The target is an HTH marR-type domain-containing protein from Sphingomonas.

Target sequence: MNRFQDHPVFVSEDALPQPLSSAELRDLRKLLDREKQRQSIANIGELSGRADGKVNYANLAERIYRARRDRERVFDDSIFADPAWDLLLDLFIRSERNEQVSISSACHASSVPEATALRYLKVLTEKKYVERISHPNDRRSTTLRMTPLGTNLMTEWLEHFRANR

Starting minibinder sequence: SYNPRVVRQIFEGIRRTFLTARRRMRGRRLRRLLYNFYQAERYYNEGDYGMFLDYGSDFLDVMA

Structure prediction before any mutation:
């Protein structure tokens, strides 16, 4: 009696995604690069028009952080191990931007195993450059931020870096 | 300014690549992949498309 009833083929969209081919990845890169170029021109014009002339230290810190990560594109194996500095840069950037930073998220900033990152985070906290924030209304959540001491020291370093070219 | 439709297309390509690639990577390369995807996704969801595209570029460099 059901000769004309088509059975719908159920395909789970949460199954294995199809990977992009090498050609599709190259096209994705081209599309991304084109879109970045459009904004780079706009940002130059915006900077030249800023009235207060105030230095954006978070943006400078992010450029430095990205330059450090760029070493991995030149060297197959990173021989550079400075997790404390990577953690400081990331936390400074995100604190200046008023971002909530979980301990797990912070640990990813240094590209070392989590246990190693936690050890350096403990040192930074003991030196009072970084502090933990407990949230009374969410007891399952502890976040991190730069202290005023840490922020001032990072700002001083960034100003010397900027002024020295 | 950014084209939201194009930005979304880029994000979906990055996300699909991430979901397949993370299963085949280990060690330092996997940590680089995870970091760059996390930051790209964060900024995309916050609407900061400049930072999204920057971290998206770094993500694609891990794939190269």
């Amino acid at each position: 009696m059901n000769r004309f009833q088509d059975h719908p083929v159920f395909v789970s969209e949460d199954a294995l995604p199809q990977p992009l081919s090498s050609a599709e990845l190259r096209d994705l890169r081209k599309l991304l690069d084109r879109e970045k170029q459009r904004q780079s021109i706009a940002n130059i014009g915006e900077l030249s028009g800023r009235a207060d002339g105030k230095v954006n230290y978070a943006n400078l810190a992010e450029r430095i952080y990205r330059a450090r990560r760029d070493r991995e594109r030149v060297f197959d194996d990173s021989i550079f191990a400075d997790p404390a500095w990577d953690l400081l840069l990331d936390l400074f950037i995100r604190s200046e931007r008023n971002e909530q930073v979980s301990i797990s998220s912070a640990c990813h900033a240094s590209s070392v195993p989590e246990a190693t990152a936690l050890r350096y985070l403990k040192v930074l906290t003991e030196k009072k450059y970084v502090e933990r924030i407990s949230h009374p209304n969410d007891r399952r959540s502890t976040t991190l931020r730069m202290t005023p001491l840490g922020t001032n020291l990072m700002t001083e370093w960034l100003e010397h870096f900027r002024a020295n070219r | 300014s950014y084209n939201p439709r194009v930005v979304r297309q880029i994000f979906e390509g990055i996300r699909r690549t991430f979901l397949t690639a993370r299963r085949r990577m280990r060690g330092r390369r996997l940590r680089r992949l995870l970091y760059n995807f996390y930051q790209a996704e964060r900024y995309y969801n916050e609407g900061d498309y400049g930072m999204f595209l920057d971290y998206g570029s770094d993500f694609l460099d891990v794939m190269a």

All structures and binding effects here are computed predictions, not experimental measurements.

The first candidate is E12R, in the binder's helix 1, and it is predicted to bind about as well as the starting design. Neither the glutamate nor the arginine keeps a steady contact with the target, which probably explains why reversing the charge does so little. The starting design remains the running best.

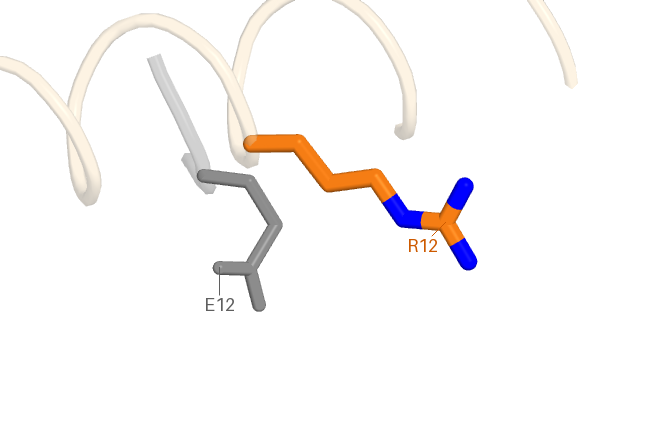
E12R, with the old side chain in gray and the new one in orange; target residues, blue in the close-ups, are too distant to appear here. Each close-up shows one of several predicted models, with close polar atoms joined by dashes; the text goes by what most predictions agree on, which may be fewer bonds.

Following N3D, in the binder's N-terminal loop, the modelled complex is about equally stable. Both residues make a backbone hydrogen bond to target E35, an interaction that needs no particular side chain. N3 stays.

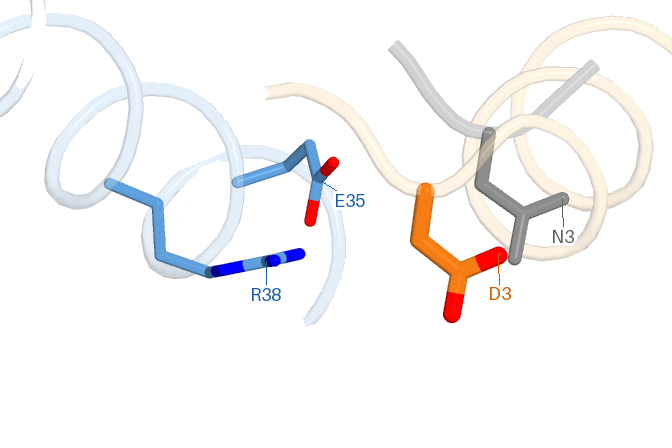
N3D with target residues E35 and R38.

The predicted affinity conferred by R28I, in helix 2, roughly equals that of the running best. The arginine rests against target S78, while the isoleucine finds no lasting partner. Binder R31 also loses contacts with target S111 and V112, and binder D54 gains a salt bridge to target R66. These changes may offset one another, and the mutation is left behind.

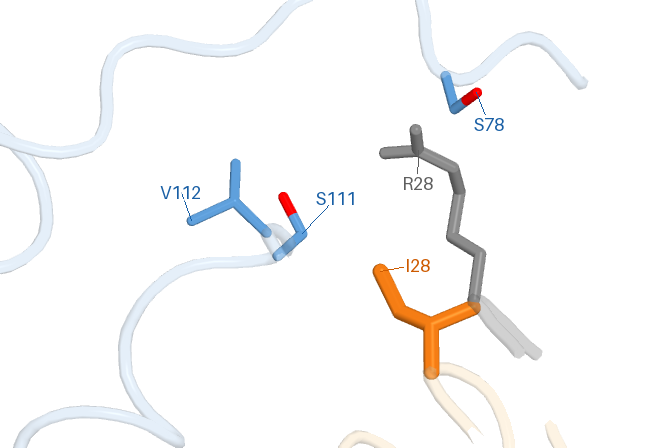
R28I with target residues S78, S111 and V112.

Next is Y35R, in helix 2: predicted binding improves greatly over the running best. The tyrosine hydrogen-bonds to target Y65 and lies against Y65 and A109. The arginine instead forms a salt bridge with target E72, hydrogen-bonds to S111 and packs against R69, H108 and A109. Binder Q39 also picks up a hydrogen bond to target D90. A long, positively charged side chain with several hydrogen-bond donors seems to suit this polar patch, enough to outweigh the like charge of target R69. Y35R becomes the running best.

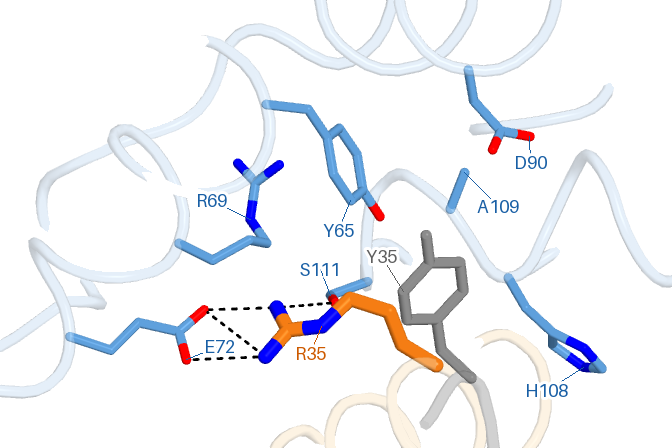
Y35R with target residues including Y65, R69, E72, H108 and S111.

The R16W variant's computed affinity, compared with that of the running best, appears much the same. This helix 1 arginine lies along target Q18 and L20 and hydrogen-bonds to the Q18 backbone. Tryptophan preserves all of that and adds contact with P17, so the target loop seems to accommodate either large side chain. R16 is retained.

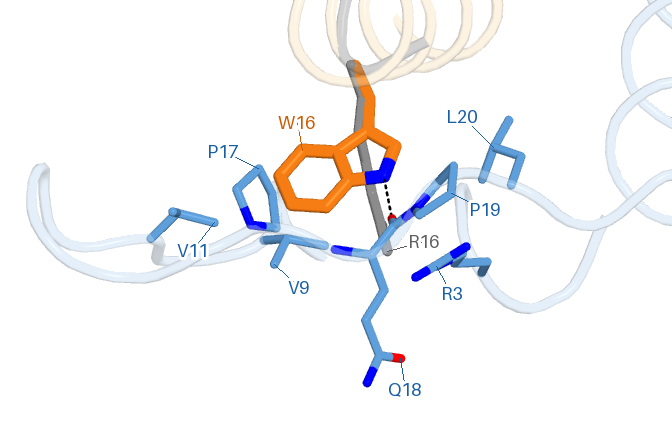
R16W with target residues including P17, Q18, P19 and L20.

For the R31K variant, changed in helix 2, the model predicts weaker binding. Both side chains lie against the target loop of S111, V112 and P113, but only arginine hydrogen-bonds to the S111 backbone. Lysine plausibly still pays the cost of bringing a charge against a fairly nonpolar surface, without that bond to compensate. The mutation is dropped.

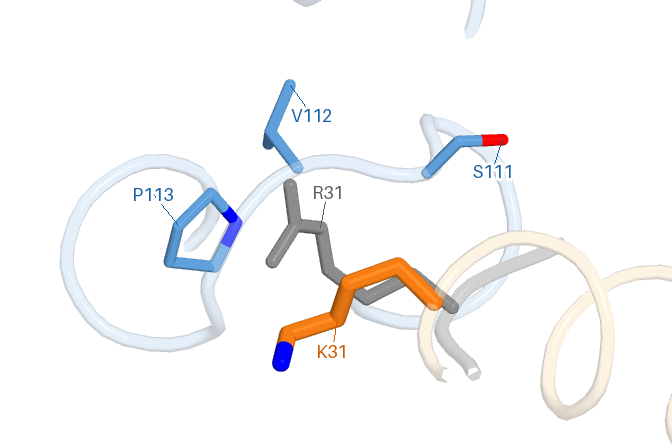
R31K with target residues S111, V112 and P113.

Following Q39F, also in helix 2, the complex is predicted to be more stable. The glutamine's hydrogen bond to target D90 gives way to a phenyl ring nestled against target Y65, D90 and A109. D90 finds a new partner in a salt bridge with binder R42, and binder Y38 gains contact with target H108, though a few neighboring contacts lapse. Covering the nonpolar surfaces of Y65 and A109 while keeping D90 paired is a likely source of the gain. The running best is now Y35R+Q39F.

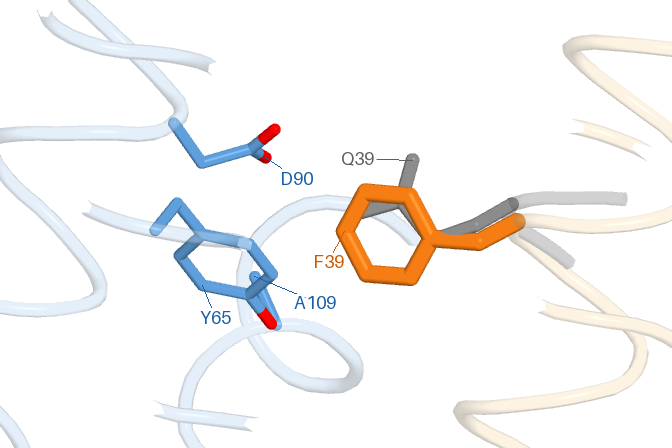
Q39F with target residues Y65, D90 and A109.

The affinity expected from N3E is about level with that of the running best. The loop's backbone hydrogen bond to target E35 disappears, the glutamate only grazes target E35 and R38, and binder Y2 loses its contact with E35. Together with N3D, this suggests that position 3 contributes little. The asparagine is kept.

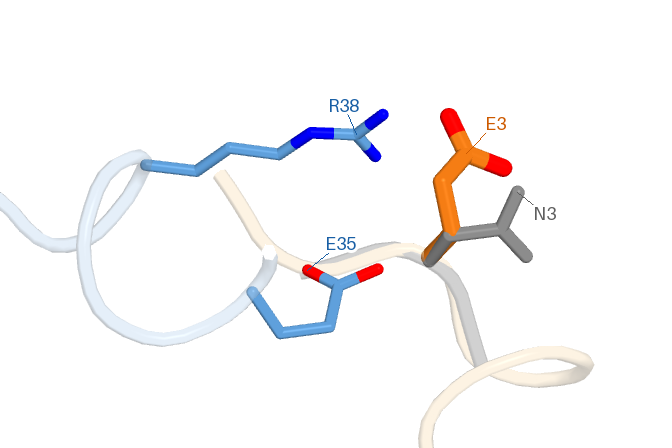
N3E with target residues E35 and R38.

With D58S, in helix 3, predicted binding deteriorates sharply versus the running best. The aspartate forms salt bridges with two target arginines, R66 and R73, whereas the neutral serine only brushes R73. A new hydrogen bond from binder Y38 to target S105 apparently cannot replace those two charge pairs, so D58 stays.

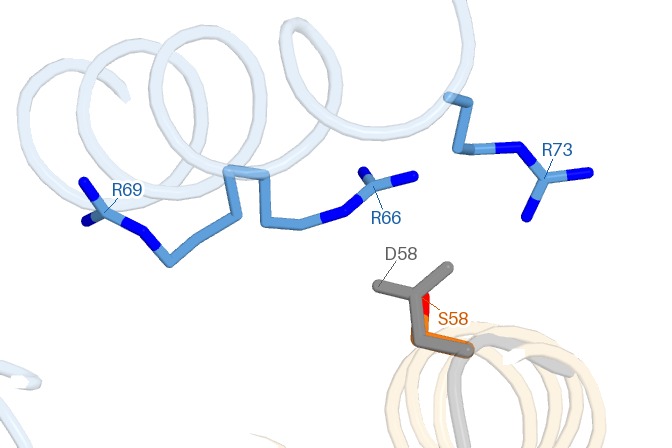
D58S with target residues R66, R69 and R73.

For D58E, the modelled affinity comes out far lower than that of the running best. Glutamate keeps the charge but is one methylene longer, and here it loses both of the aspartate's salt bridges and sits near the negatively charged target D70. Binder R42 also loses its bridge to target D90, although binder R32 and D54 gain bridges to target D77 and R66, respectively. Side-chain length seems to matter as well as charge, and the mutation is discarded.

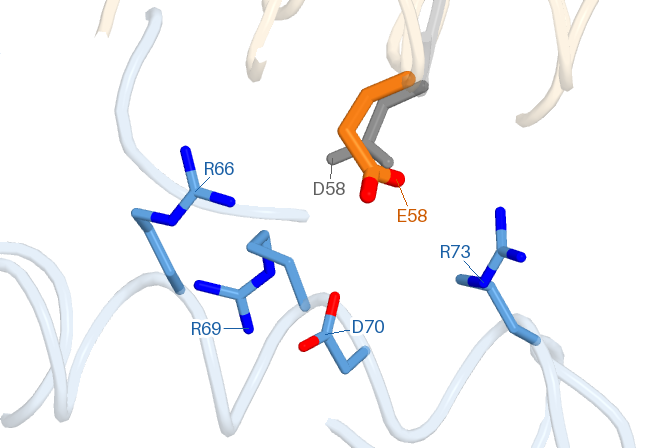
D58E with target residues R66, R69, D70 and R73.

The E46I variant, altered in helix 2, is predicted to bind much like the running best. The glutamate sits near target E99, a potential repulsion that isoleucine removes without making a steady contact of its own. Meanwhile, binder R42 ends up near the like-charged target R97, and binder R23 and R31 each lose an interaction. Any relief may be small or canceled out, and E46 remains.

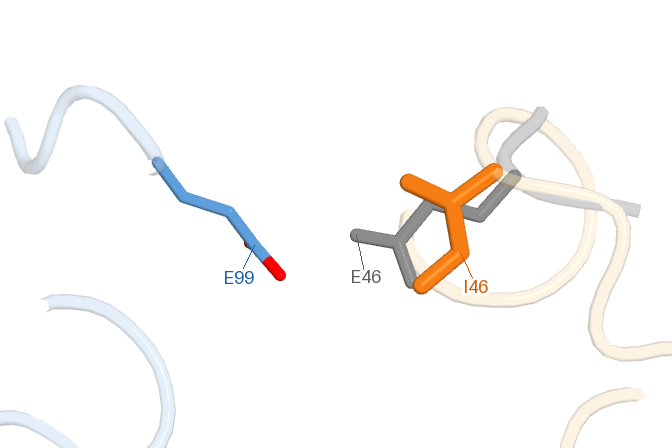
E46I with target residue E99.

Following Y43M, in helix 2, the computed complex is much less stable. The tyrosine both leans on target E62 and hydrogen-bonds to it. Methionine has neither the ring nor the hydroxyl, and holds no steady contact. Binder Y55 takes over the bond to E62 but loses its own packing against target R66, so the substitute arrangement looks like a poor trade. Y43 is kept.

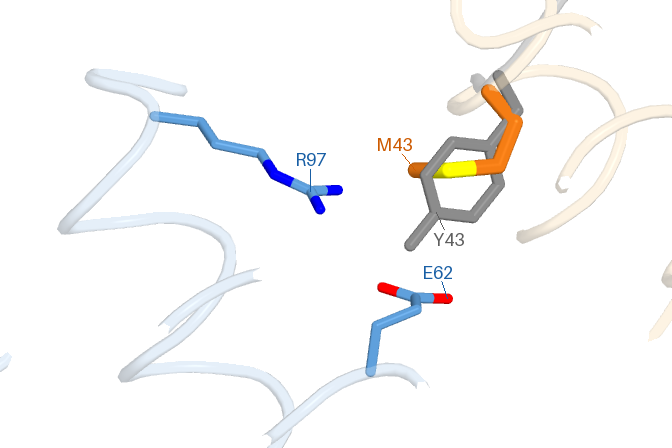
Y43M with target residues E62 and R97.

The predicted affinity conferred by R31I exceeds that of the running best. Isoleucine gives up the arginine's hydrogen bond to the target S111 backbone, but packs against S111 as well as V112 and P113. Next door, binder R32 gains a salt bridge with target D77. Lysine touches the same three loop residues and fares worse, albeit in a design without F39, so the advantage may come from meeting valine and proline with an uncharged, hydrophobic side chain. The running best becomes R31I+Y35R+Q39F.

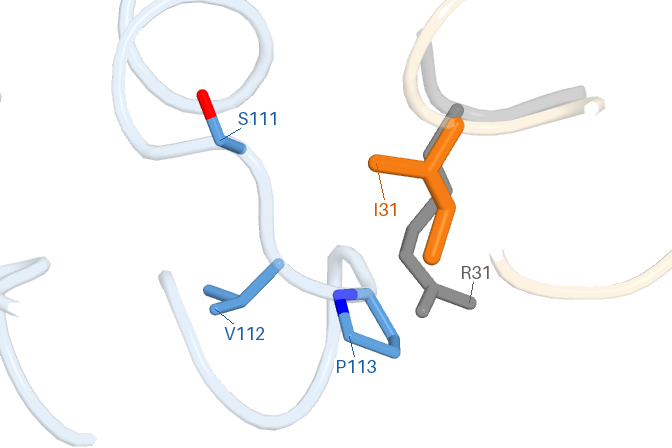
R31I with target residues S111, V112 and P113.

Then comes R35Y, which restores the starting residue: predicted binding falls below the running best. The arginine's links to target E72 and S111 vanish, and the binder shifts on the target. The tyrosine now hydrogen-bonds to the backbone of target R71 and touches V74, while binder I31 loses contact with target S111 and V112. This suggests that R35 helps hold helix 2 in place, and it stays.

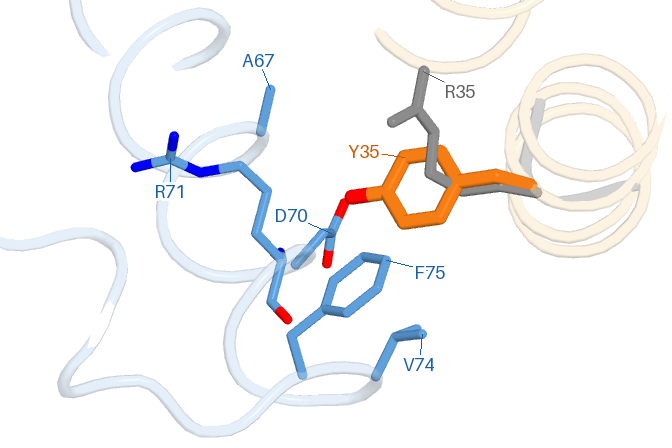
R35Y, with the old binder laid onto the new pose and target residues including D70, R71 and V74.

The R32A variant, changed in helix 2, has a far lower computed affinity than the running best. The arginine bridges two target carboxylates, E72 and D77, and the small, neutral alanine reaches neither. Binder F39 also loses contact with target D90 and A109, so the damage appears to spread along the helix. R32 is retained.

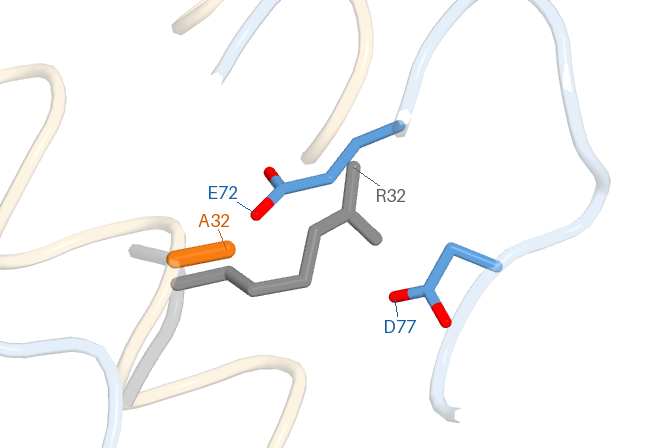
R32A with target residues E72 and D77.

For the F39W variant, the interface is predicted to be much weaker. Like phenylalanine, tryptophan packs against target Y65 and D90, and it even adds a hydrogen bond to Y65. However, it loses target A109, binder R42 swaps its salt bridge from target D90 to E99, and binder D58 lies close to target D70. The larger indole probably fits this site poorly and unsettles its neighbors, so F39 stays.

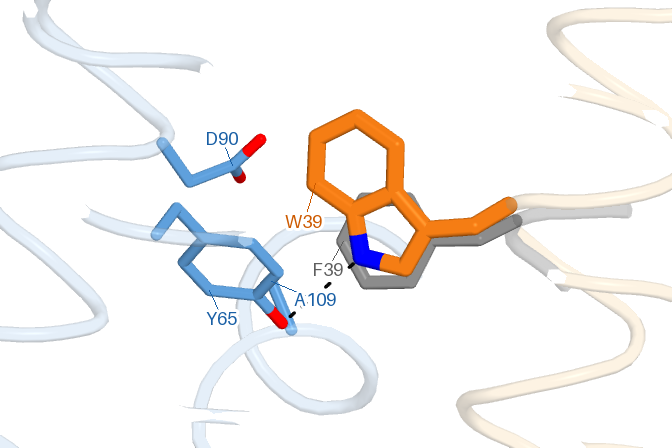
F39W with target residues Y65, D90 and A109.

Following D58E, now in the design carrying I31, the modelled complex is far less stable. This time the glutamate keeps both of the aspartate's salt bridges, to target R66 and R73, so broken bridges cannot explain both D58E results. What the two share is closeness to target D70, making repulsion a plausible contributor, though the contacts don't fully account for so large a drop. The aspartate is kept.

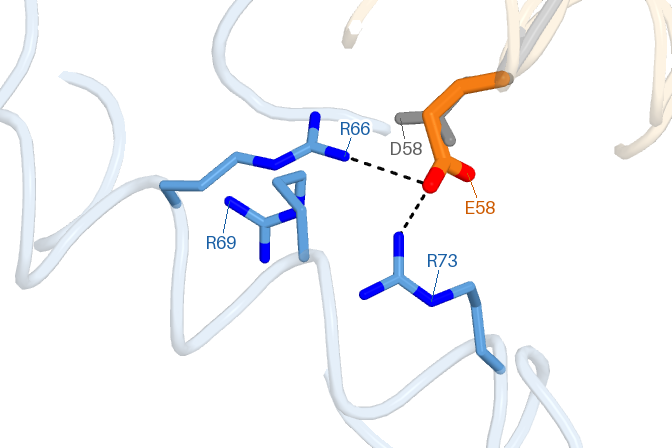
D58E with target residues R66, R69 and R73.

The best design overall is R31I+Y35R+Q39F, which has a confidently modelled interface and is predicted to bind far better than the starting design.

Final sequence: SYNPRVVRQIFEGIRRTFLTARRRMRGRRLIRLLRNFYFAERYYNEGDYGMFLDYGSDFLDVMA

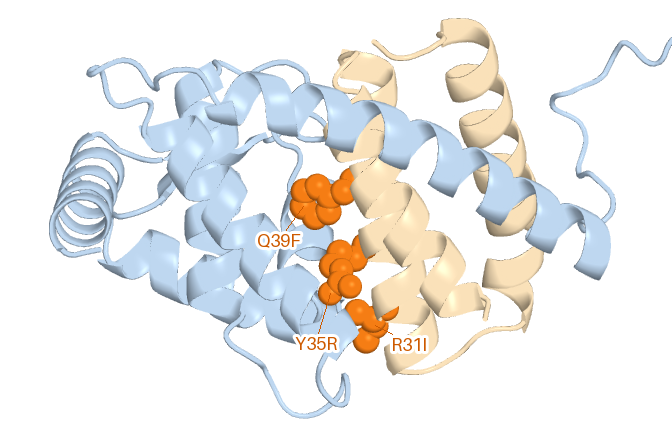
The final complex, with the target in pale blue, the binder in pale orange and the side chains that differ from the start as orange spheres.

Against this target, the predictions favor a binder whose helix 2 combines charge pairing with well-fitted nonpolar side chains. That means arginine at 32 for target E72 and D77, arginine at 35 for target E72 and S111, and tyrosine at 43 for target E62. Position 31 does best with hydrophobic isoleucine against target V112 and P113, and position 39 with phenylalanine against target Y65 and A109. In helix 3, position 58 calls for a short acid, aspartate, between target R66 and R73.

The predictions argue against lysine at 31, alanine at 32, tyrosine at 35, tryptophan at 39, methionine at 43, and serine or glutamate at 58. Binder positions 3, 12, 16, 28 and 46 tolerate the mutations tried, with no clear predicted gain. Binder I10, L53 and L60 cover the target's leucine patch of L28, L31 and L32, and binder D61 pairs with target R29, but these positions are never varied, so their preferences remain untested.